Engineer: The target is a bacterial HTH arsR-type domain-containing protein, or one domain of it: MARAATTADAFNAVAEPRRRQILDLLAQRERPVNDLVELLGLAQPQVSKHLRVLREVDLVHVRDEGRQRMYRINPGPLRDIHDWLRKYEQFWTERFDLMDTVLQELIEEDADDHD

The starting binder is a nanobody, numbered sequentially along its chain: QVQLQESGGGLVQAGGSLRLSCAASGGAEDIVYMAWFRQAPGKAREFAAGIHSVFESTDYEDSVKGRFTISRDNAKNTMYLQMNSLKPEDTAVYYCAARQGLFLFNPSEADAYDYWGKGTQVTVSS

Structure prediction before any mutation:
């Protein structure tokens, strides 16, 4: 039996980079699926699957415009996720910015050695 | 390419008011977050206020909260900063900054912004 969508389901939805790209594009304007397919370079079934996930957790809405389905961002729930993540990212960014720099240097040194 | 043009700076006496504008052009519809940074003589550039056009939310640095009000006219792609109760320590070059991505976790970090204006001088005399 499928469970109802929760806040955790919405967070999982935005963890996927492709779904964040979709949300960025929809923040600019409403778009049909074919726009997203072209802009992302993904197959239509992949885009449609991502849109279904986003719609199921109420992060996007769809409306009919003639023969096209137009998708748009739903800003309320997204704002809640964004504000929550902003608290944690600000706290952790000060500590992890230094660590990311060190890790990037180590990755670059490892790549050079490996070649 | 997005271009940002500030205006509205000038000289004002302490306790006075100014209104800054930042007009965005050249693909400005992709901009989701706009902010004002300021740089006082001899100091680092620091965040003052920002506005998210999608979430319709605002951010203020503590030193300006209650005195400054940020707003945006999305139809004109223009951001405004109403500065009231100005103090000599508000003297700075004010820069408009803009970002495209929907999520912005650290609005105070200058590196998070994709576009910058040339700045407008605000001078508050005692």
């Amino acid at each position: 039996m499928a469970r109802a969508a929760t806040t955790a389901d919405a967070f999982n939805a935005v963890a996927e980079p492709r779904r964040r790209q979709i949300l960025d594009l929809l923040a600019q304007r409403e778009r049909p699926v074919n726009d997203l397919v072209e802009l992302l370079g993904l197959a239509q079934p992949q885009v449609s699957k991502h849109l279904r996930v986003l719609r199921e957790v109420d992060l996007v809405h769809v409306r009919d415009e003639g023969r096209q389905r137009m998708y748009r961002i739903n800003p309320g729930p997204l704002r809640d996720i964004h504000d929550w993540l902003r608290k944690y990212e600000q706290f952790w960014t000060e500590r992890f910015d230094l660590m990311d720099t060190v890790l990037q240097e180590l990755i670059e040194e490892d790549a050079d050695d490996h070649d | 390419q997005v271009q940002l043009q500030e205006s509205g700076g000038g000289l004002v006496q302490a306790g006075g008011s100014l209104r800054l504008s930042c007009a965005a052009s050249g693909g400005a519809e992709d901009i989701v977050y706009m902010a004002w940074f300021r740089q006082a003589p001899g100091k680092a550039r620091e965040f003052a206020a920002g506005i998210h056009s999608v979430f319709e939310s605002t951010d203020y640095e503590d030193s300006v909260k209650g005195r400054f009000t940020i707003s945006r006219d999305n139809a004109k792609n223009t951001m405004y900063l109403q500065m009231n109760s100005l103090k000599p320590e508000d003297t700075a070059v004010y820069y408009c900054a803009a970002r495209q991505g929907l999520f912005l976790f650290n609005p105070s970090e200058a590196d998070a912004y994709d576009y910058w204006g040339k700045g407008t001088q605000v001078t508050v005399s005692s």

Where does it sit?

Analyst: On a mostly helical surface. Its CDR1 meets the target's Gln28 and Arg29, while CDR2 and CDR3 cover a patch including Ala27, Ile73, Pro75, Leu78 and His82, with Arg86 alongside. All structures and binding effects here are computed estimates, untested by experiment. Each round is compared with the reference, the best design so far.

Engineer: I'm worried L104I might wreck binding. Should I be?

Analyst: No, it is predicted to enhance it, and becomes the reference. This CDR3 residue hydrogen-bonds through its backbone to the target's His82 and Arg86 both before and after. The contacts don't explain the gain, though isoleucine's branching may steady that backbone.

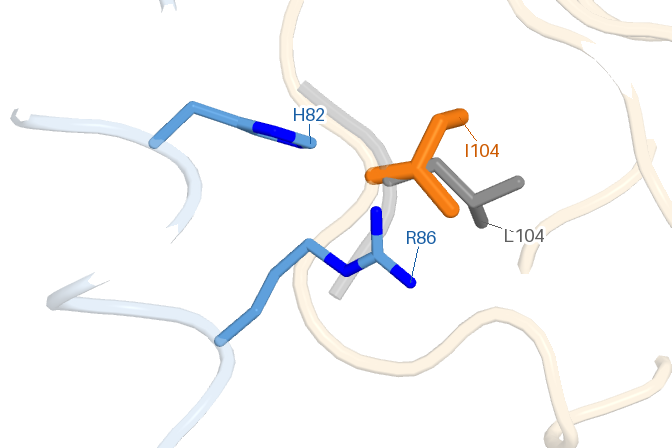
L104I beside His82 and Arg86, with the old side chain gray, the new one orange and target residues blue. Throughout, dashed lines are the polar contacts of just the one model drawn; only those that persist from model to model count as bonds in the text.

Engineer: Is the binder improved by F105M?

Analyst: It appears so in the predictions, and the edit is kept. In the reference, CDR3's Phe105 rests against the target's Leu85 and Glu89, whereas methionine meets His82 and Leu85. A flexible hydrophobic chain may fit this helix better than a rigid ring.

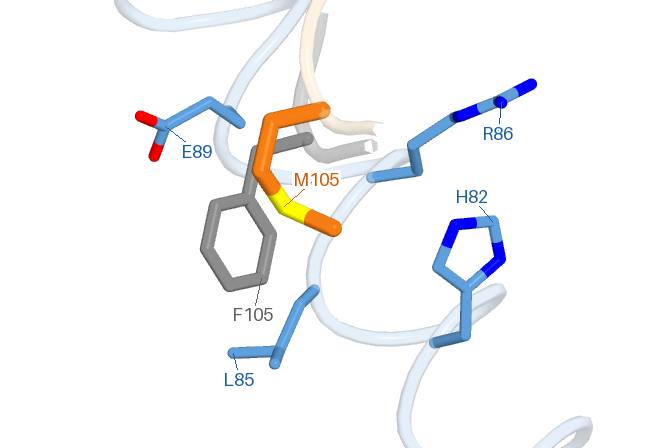
F105M with the target's His82, Leu85, Arg86 and Glu89.

Engineer: Could F103L cost the binder some of its grip?

Analyst: Yes, the predicted grip loosens sharply. Phe103 in CDR3 lies against the target's His82, and with leucine no reliable binding pose emerges. Hydrophobicity alone seems insufficient, so the ring's size or flatness probably matters.

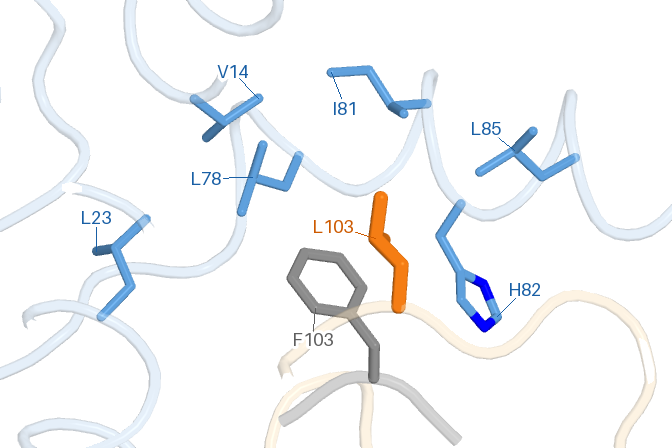
F103L among the target's Val14, Leu23, Leu78, Ile81, His82 and Leu85.

Engineer: How would you describe the impact of F55H?

Analyst: Strongly negative, by prediction. Phe55 in CDR2 nestles among the target's Pro75, Leu78, Arg79 and His82, with a backbone hydrogen bond to Arg79. Histidine leaves the complex uncertain, perhaps because its smaller, polar ring suits this partly hydrophobic spot poorly.

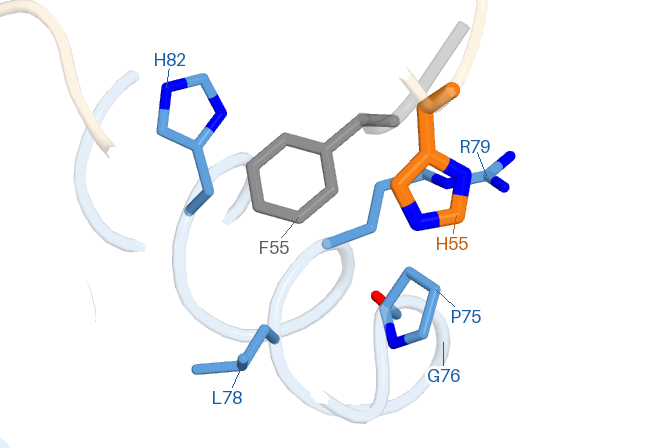
F55H overlaid on the earlier pose, with the target's Pro75, Gly76, Leu78, Arg79 and His82.

Engineer: Should I worry about Y33E?

Analyst: Yes, binding is predicted to worsen greatly. Tyr33 in CDR1 only grazes the target's Arg86. Glutamate could in principle pair with that arginine, yet no dependable pose results. The tyrosine may support the neighboring binder loops.

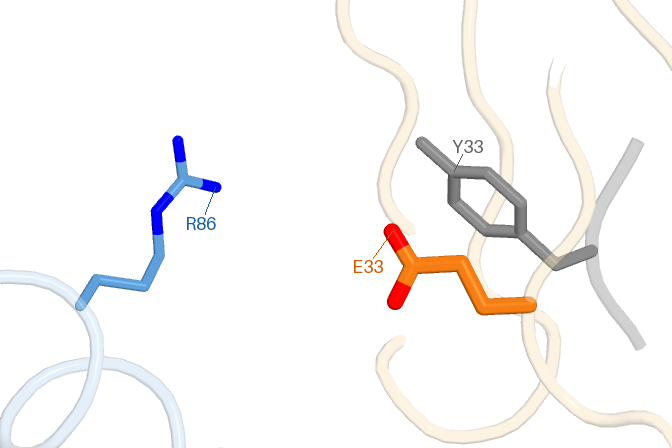
Y33E near the target's Arg86.

Engineer: Do H52N, I104L and M105F together improve the binder?

Analyst: It appears not; predicted binding is far worse. The variant has no trustworthy pose, so the CDR3 contacts with the target's His82, Leu85 and Arg86 are in doubt. Two edits merely restore starting residues, leaving H52N as the only difference from a design that does dock. CDR2's His52 has no lasting target contact, so its role may be structural.

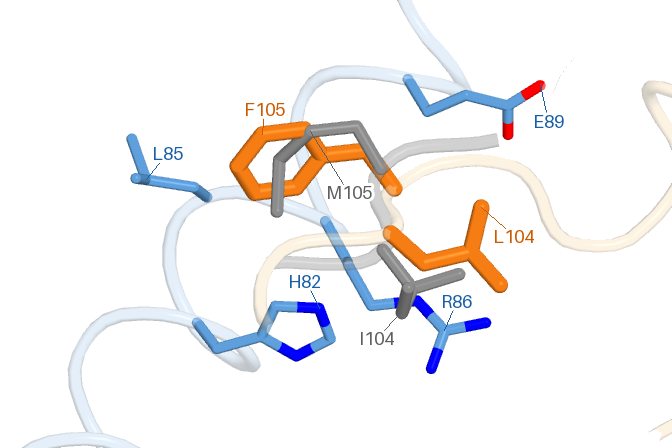
M105F and I104L with the target's His82, Leu85, Arg86 and Glu89.

Engineer: Could F55L weaken the grip?

Analyst: Yes, the modeled grip loosens severely. Leucine is hydrophobic, but the binder no longer settles convincingly. Covering the target's Pro75, Leu78, Arg79 and His82 seems to take phenylalanine's broad face.

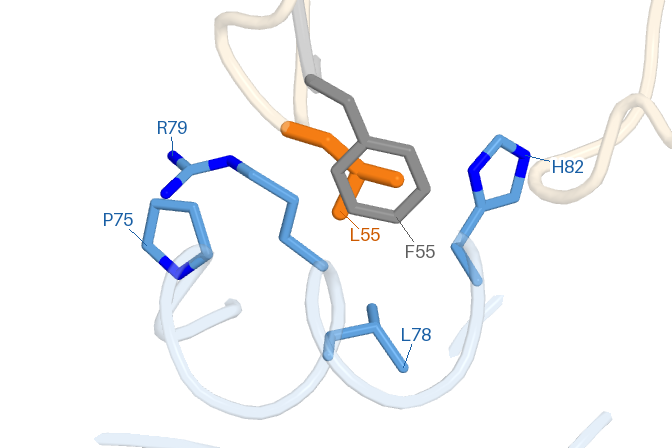
F55L with the target's Pro75, Leu78, Arg79 and His82.

Engineer: What is the impact of P107V?

Analyst: Very negative, the predictions say. Pro107 in CDR3 presses against the target's Arg86, while valine just brushes Arg86 and Glu89. The binder's Asn106 gains a backbone hydrogen bond to Glu89, but Ile104 loses its bond to Arg86. Proline's rigidity probably keeps the loop aligned.

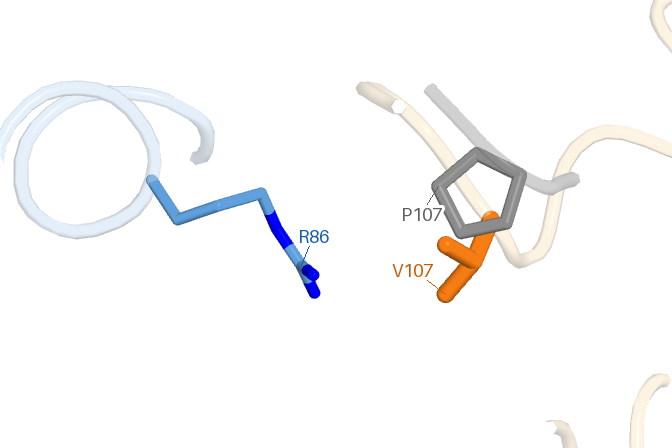
P107V beside the target's Arg86.

Engineer: I'm worried about V54L. Should I be?

Analyst: Yes, expected binding falls steeply. In the reference, CDR2's Val54 lightly touches the target's Ala27, Ile73 and Pro75. Leucine yields no credible pose, suggesting little room for a longer side chain.

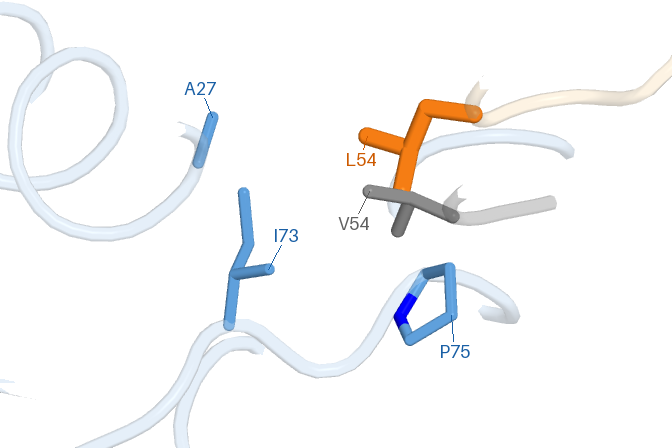
V54L with the target's Ala27, Ile73 and Pro75.

Engineer: Is the binder improved by D59E?

Analyst: It appears not; computed binding worsens a great deal. Either acid at this CDR2 position forms a salt bridge with the target's Arg86, but with glutamate, the binder's Ile104 loses its backbone bond to that arginine. The extra length may shift Arg86 out of place.

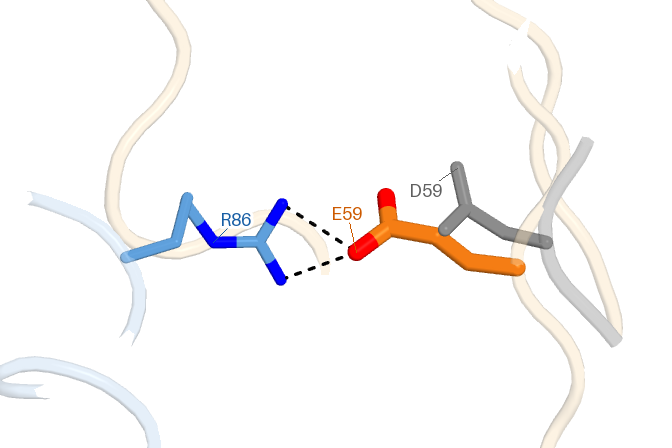
D59E beside the target's Arg86.

Engineer: Could D30R, F55S and G101P cost some grip?

Analyst: Yes, the predicted grip loosens drastically, and no clear pose remains. Arginine in CDR1 reverses the charge that pairs with the target's Arg29. Serine removes the ring lying against Pro75 and Leu78, and proline constrains CDR3 near the target's Asp24. Any of them could contribute.

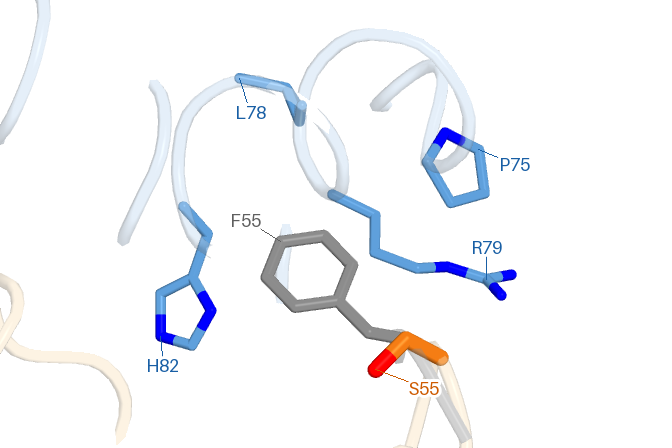
F55S overlaid on the earlier pose, with the target's Pro75, Leu78, Arg79 and His82.

Engineer: How would you describe the impact of D30T, E109R and A112D?

Analyst: Positive, by prediction, and all three enter the reference. Thr30 keeps aspartate's contact with the target's Gln28 but gives up the salt bridge to Arg29. CDR3 positions 109 and 112 make no persistent target contact before or after. The contacts don't explain the gain, and no single edit can be credited.

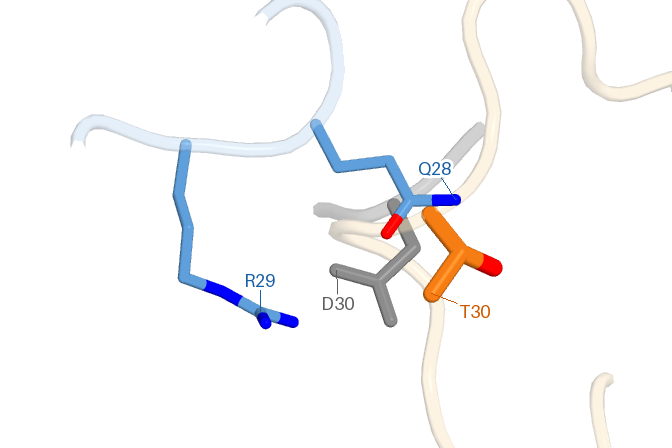
D30T with the target's Gln28 and Arg29.

Engineer: Might G101K wreck binding?

Analyst: No, it is predicted to enhance it, and is carried forward. Like glycine, this CDR3 lysine only skims the target's Asp24. However, the binder's Val32 now rests on Ala27, and Phe103 on Ile81. Replacing a flexible glycine may seat the loops better, and positive charge may suit the nearby acid.

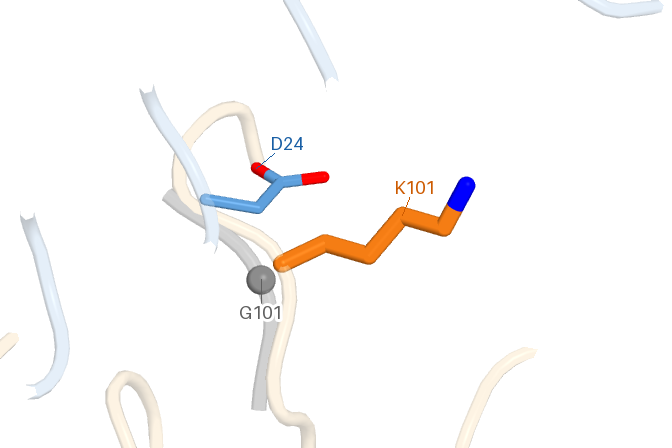
G101K near the target's Asp24.

Engineer: Does E29D improve the binder?

Analyst: It appears not; predicted binding hardly changes, so the reference stands. CDR1's Glu29 grazes the target's Gln28, while aspartate forms a salt bridge with the target's Arg29. If that pair is exposed to water, it may be worth little.

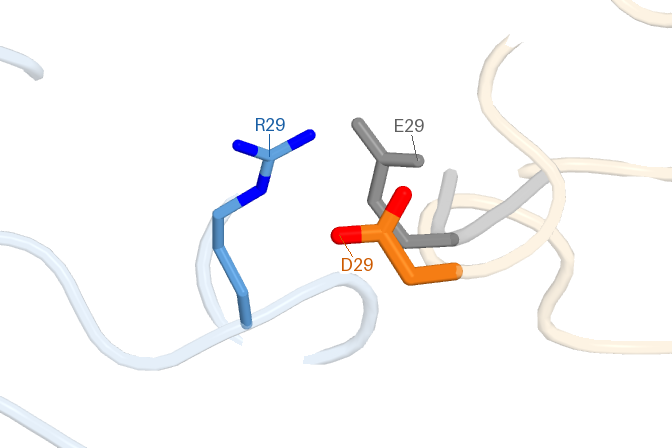
E29D beside the target's Arg29.

Engineer: Could Y33S loosen the grip?

Analyst: Yes, greatly, in the model. Serine loses tyrosine's faint contact with the target's Arg86. The binder's Phe103 gains contact with Leu78, and Met105 with Glu89, but Ile104's backbone bond to Arg86 disappears. As with glutamate here, losing the ring may unsettle the loops.

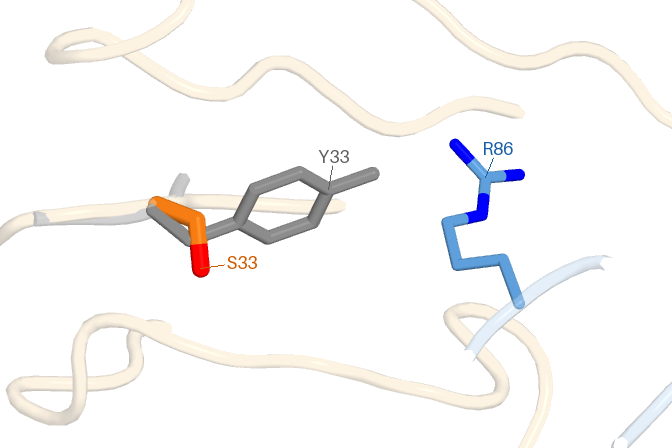
Y33S near the target's Arg86.

Engineer: What is the impact of F55R?

Analyst: Heavily negative, according to the prediction, with no reliable pose. Arginine puts positive charge beside the target's Arg79 and removes the ring against Pro75, Leu78 and His82. The missing phenyl ring is the likeliest cause, since every replacement here fares badly.

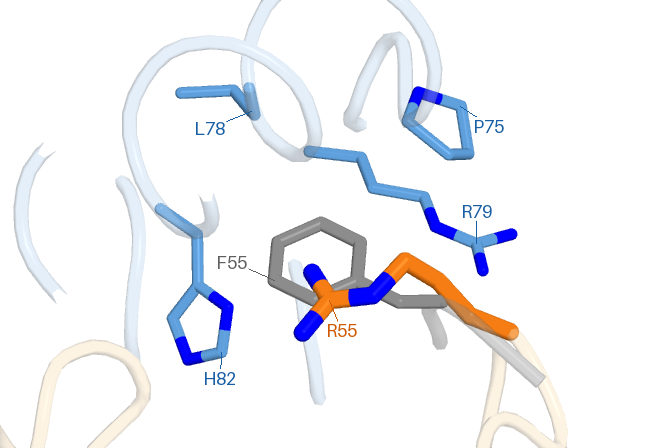
F55R overlaid on the earlier pose, with the target's Pro75, Leu78, Arg79 and His82.

Engineer: Should I worry about E29D, S108G and D114K together?

Analyst: No, they seem to leave predicted binding alone, and the reference stays. This time Asp29 only brushes the target's Gln28, as glutamate does. In CDR3, position 108 stays clear of the target, and Lys114 newly grazes the target's Glu108. The binder's Val32 gains contact with Gln28 while Val54 loses Ile73, changes that may offset each other.

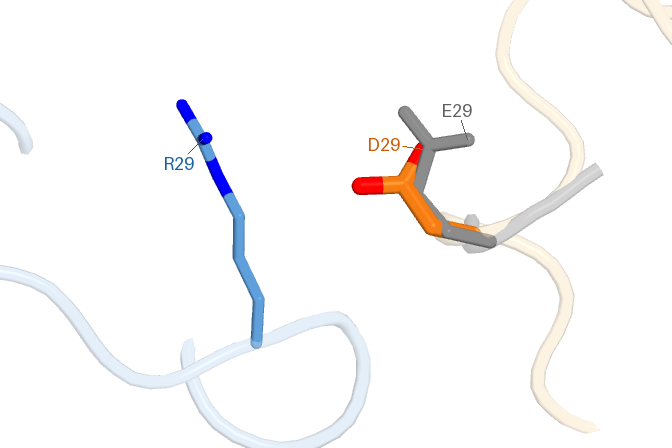
E29D with the target's Arg29.

Engineer: Which design comes out best?

Analyst: The one carrying D30T, G101K, L104I, F105M, E109R and A112D. It has a confidently modeled interface and is predicted to bind far better than the start: QVQLQESGGGLVQAGGSLRLSCAASGGAETIVYMAWFRQAPGKAREFAAGIHSVFESTDYEDSVKGRFTISRDNAKNTMYLQMNSLKPEDTAVYYCAARQKLFIMNPSRADDYDYWGKGTQVTVSS

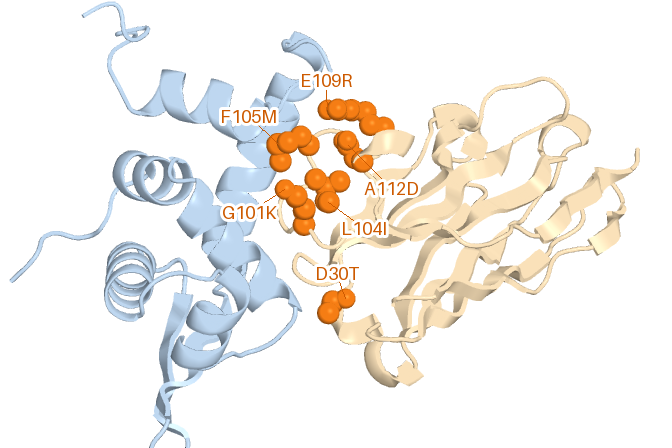
The final complex, with the target pale blue, the binder pale orange and side chains that differ from the start as orange spheres.

Engineer: What does this target want from a binder?

Analyst: The predictions favor phenylalanine at binder position 55, against the target's Pro75, Leu78, Arg79 and His82, and at 103, against Ile81 and His82. Around these, they favor compact Val54 and flexible Met105, with Lys101 near the target's Asp24. Leu102, never varied, bonds to Asp24 through its backbone and contacts Ala27, Ile73 and Leu78.

At the target's Arg86, they favor short, acidic Asp59, rigid Pro107 and the backbone of Ile104. Each posed variant that loses that backbone bond fares far worse. They argue against replacing either phenylalanine, lengthening 54 or 59, or disturbing Tyr33 and probably His52, despite their scant target contact. A salt bridge to the target's Arg29 appears optional.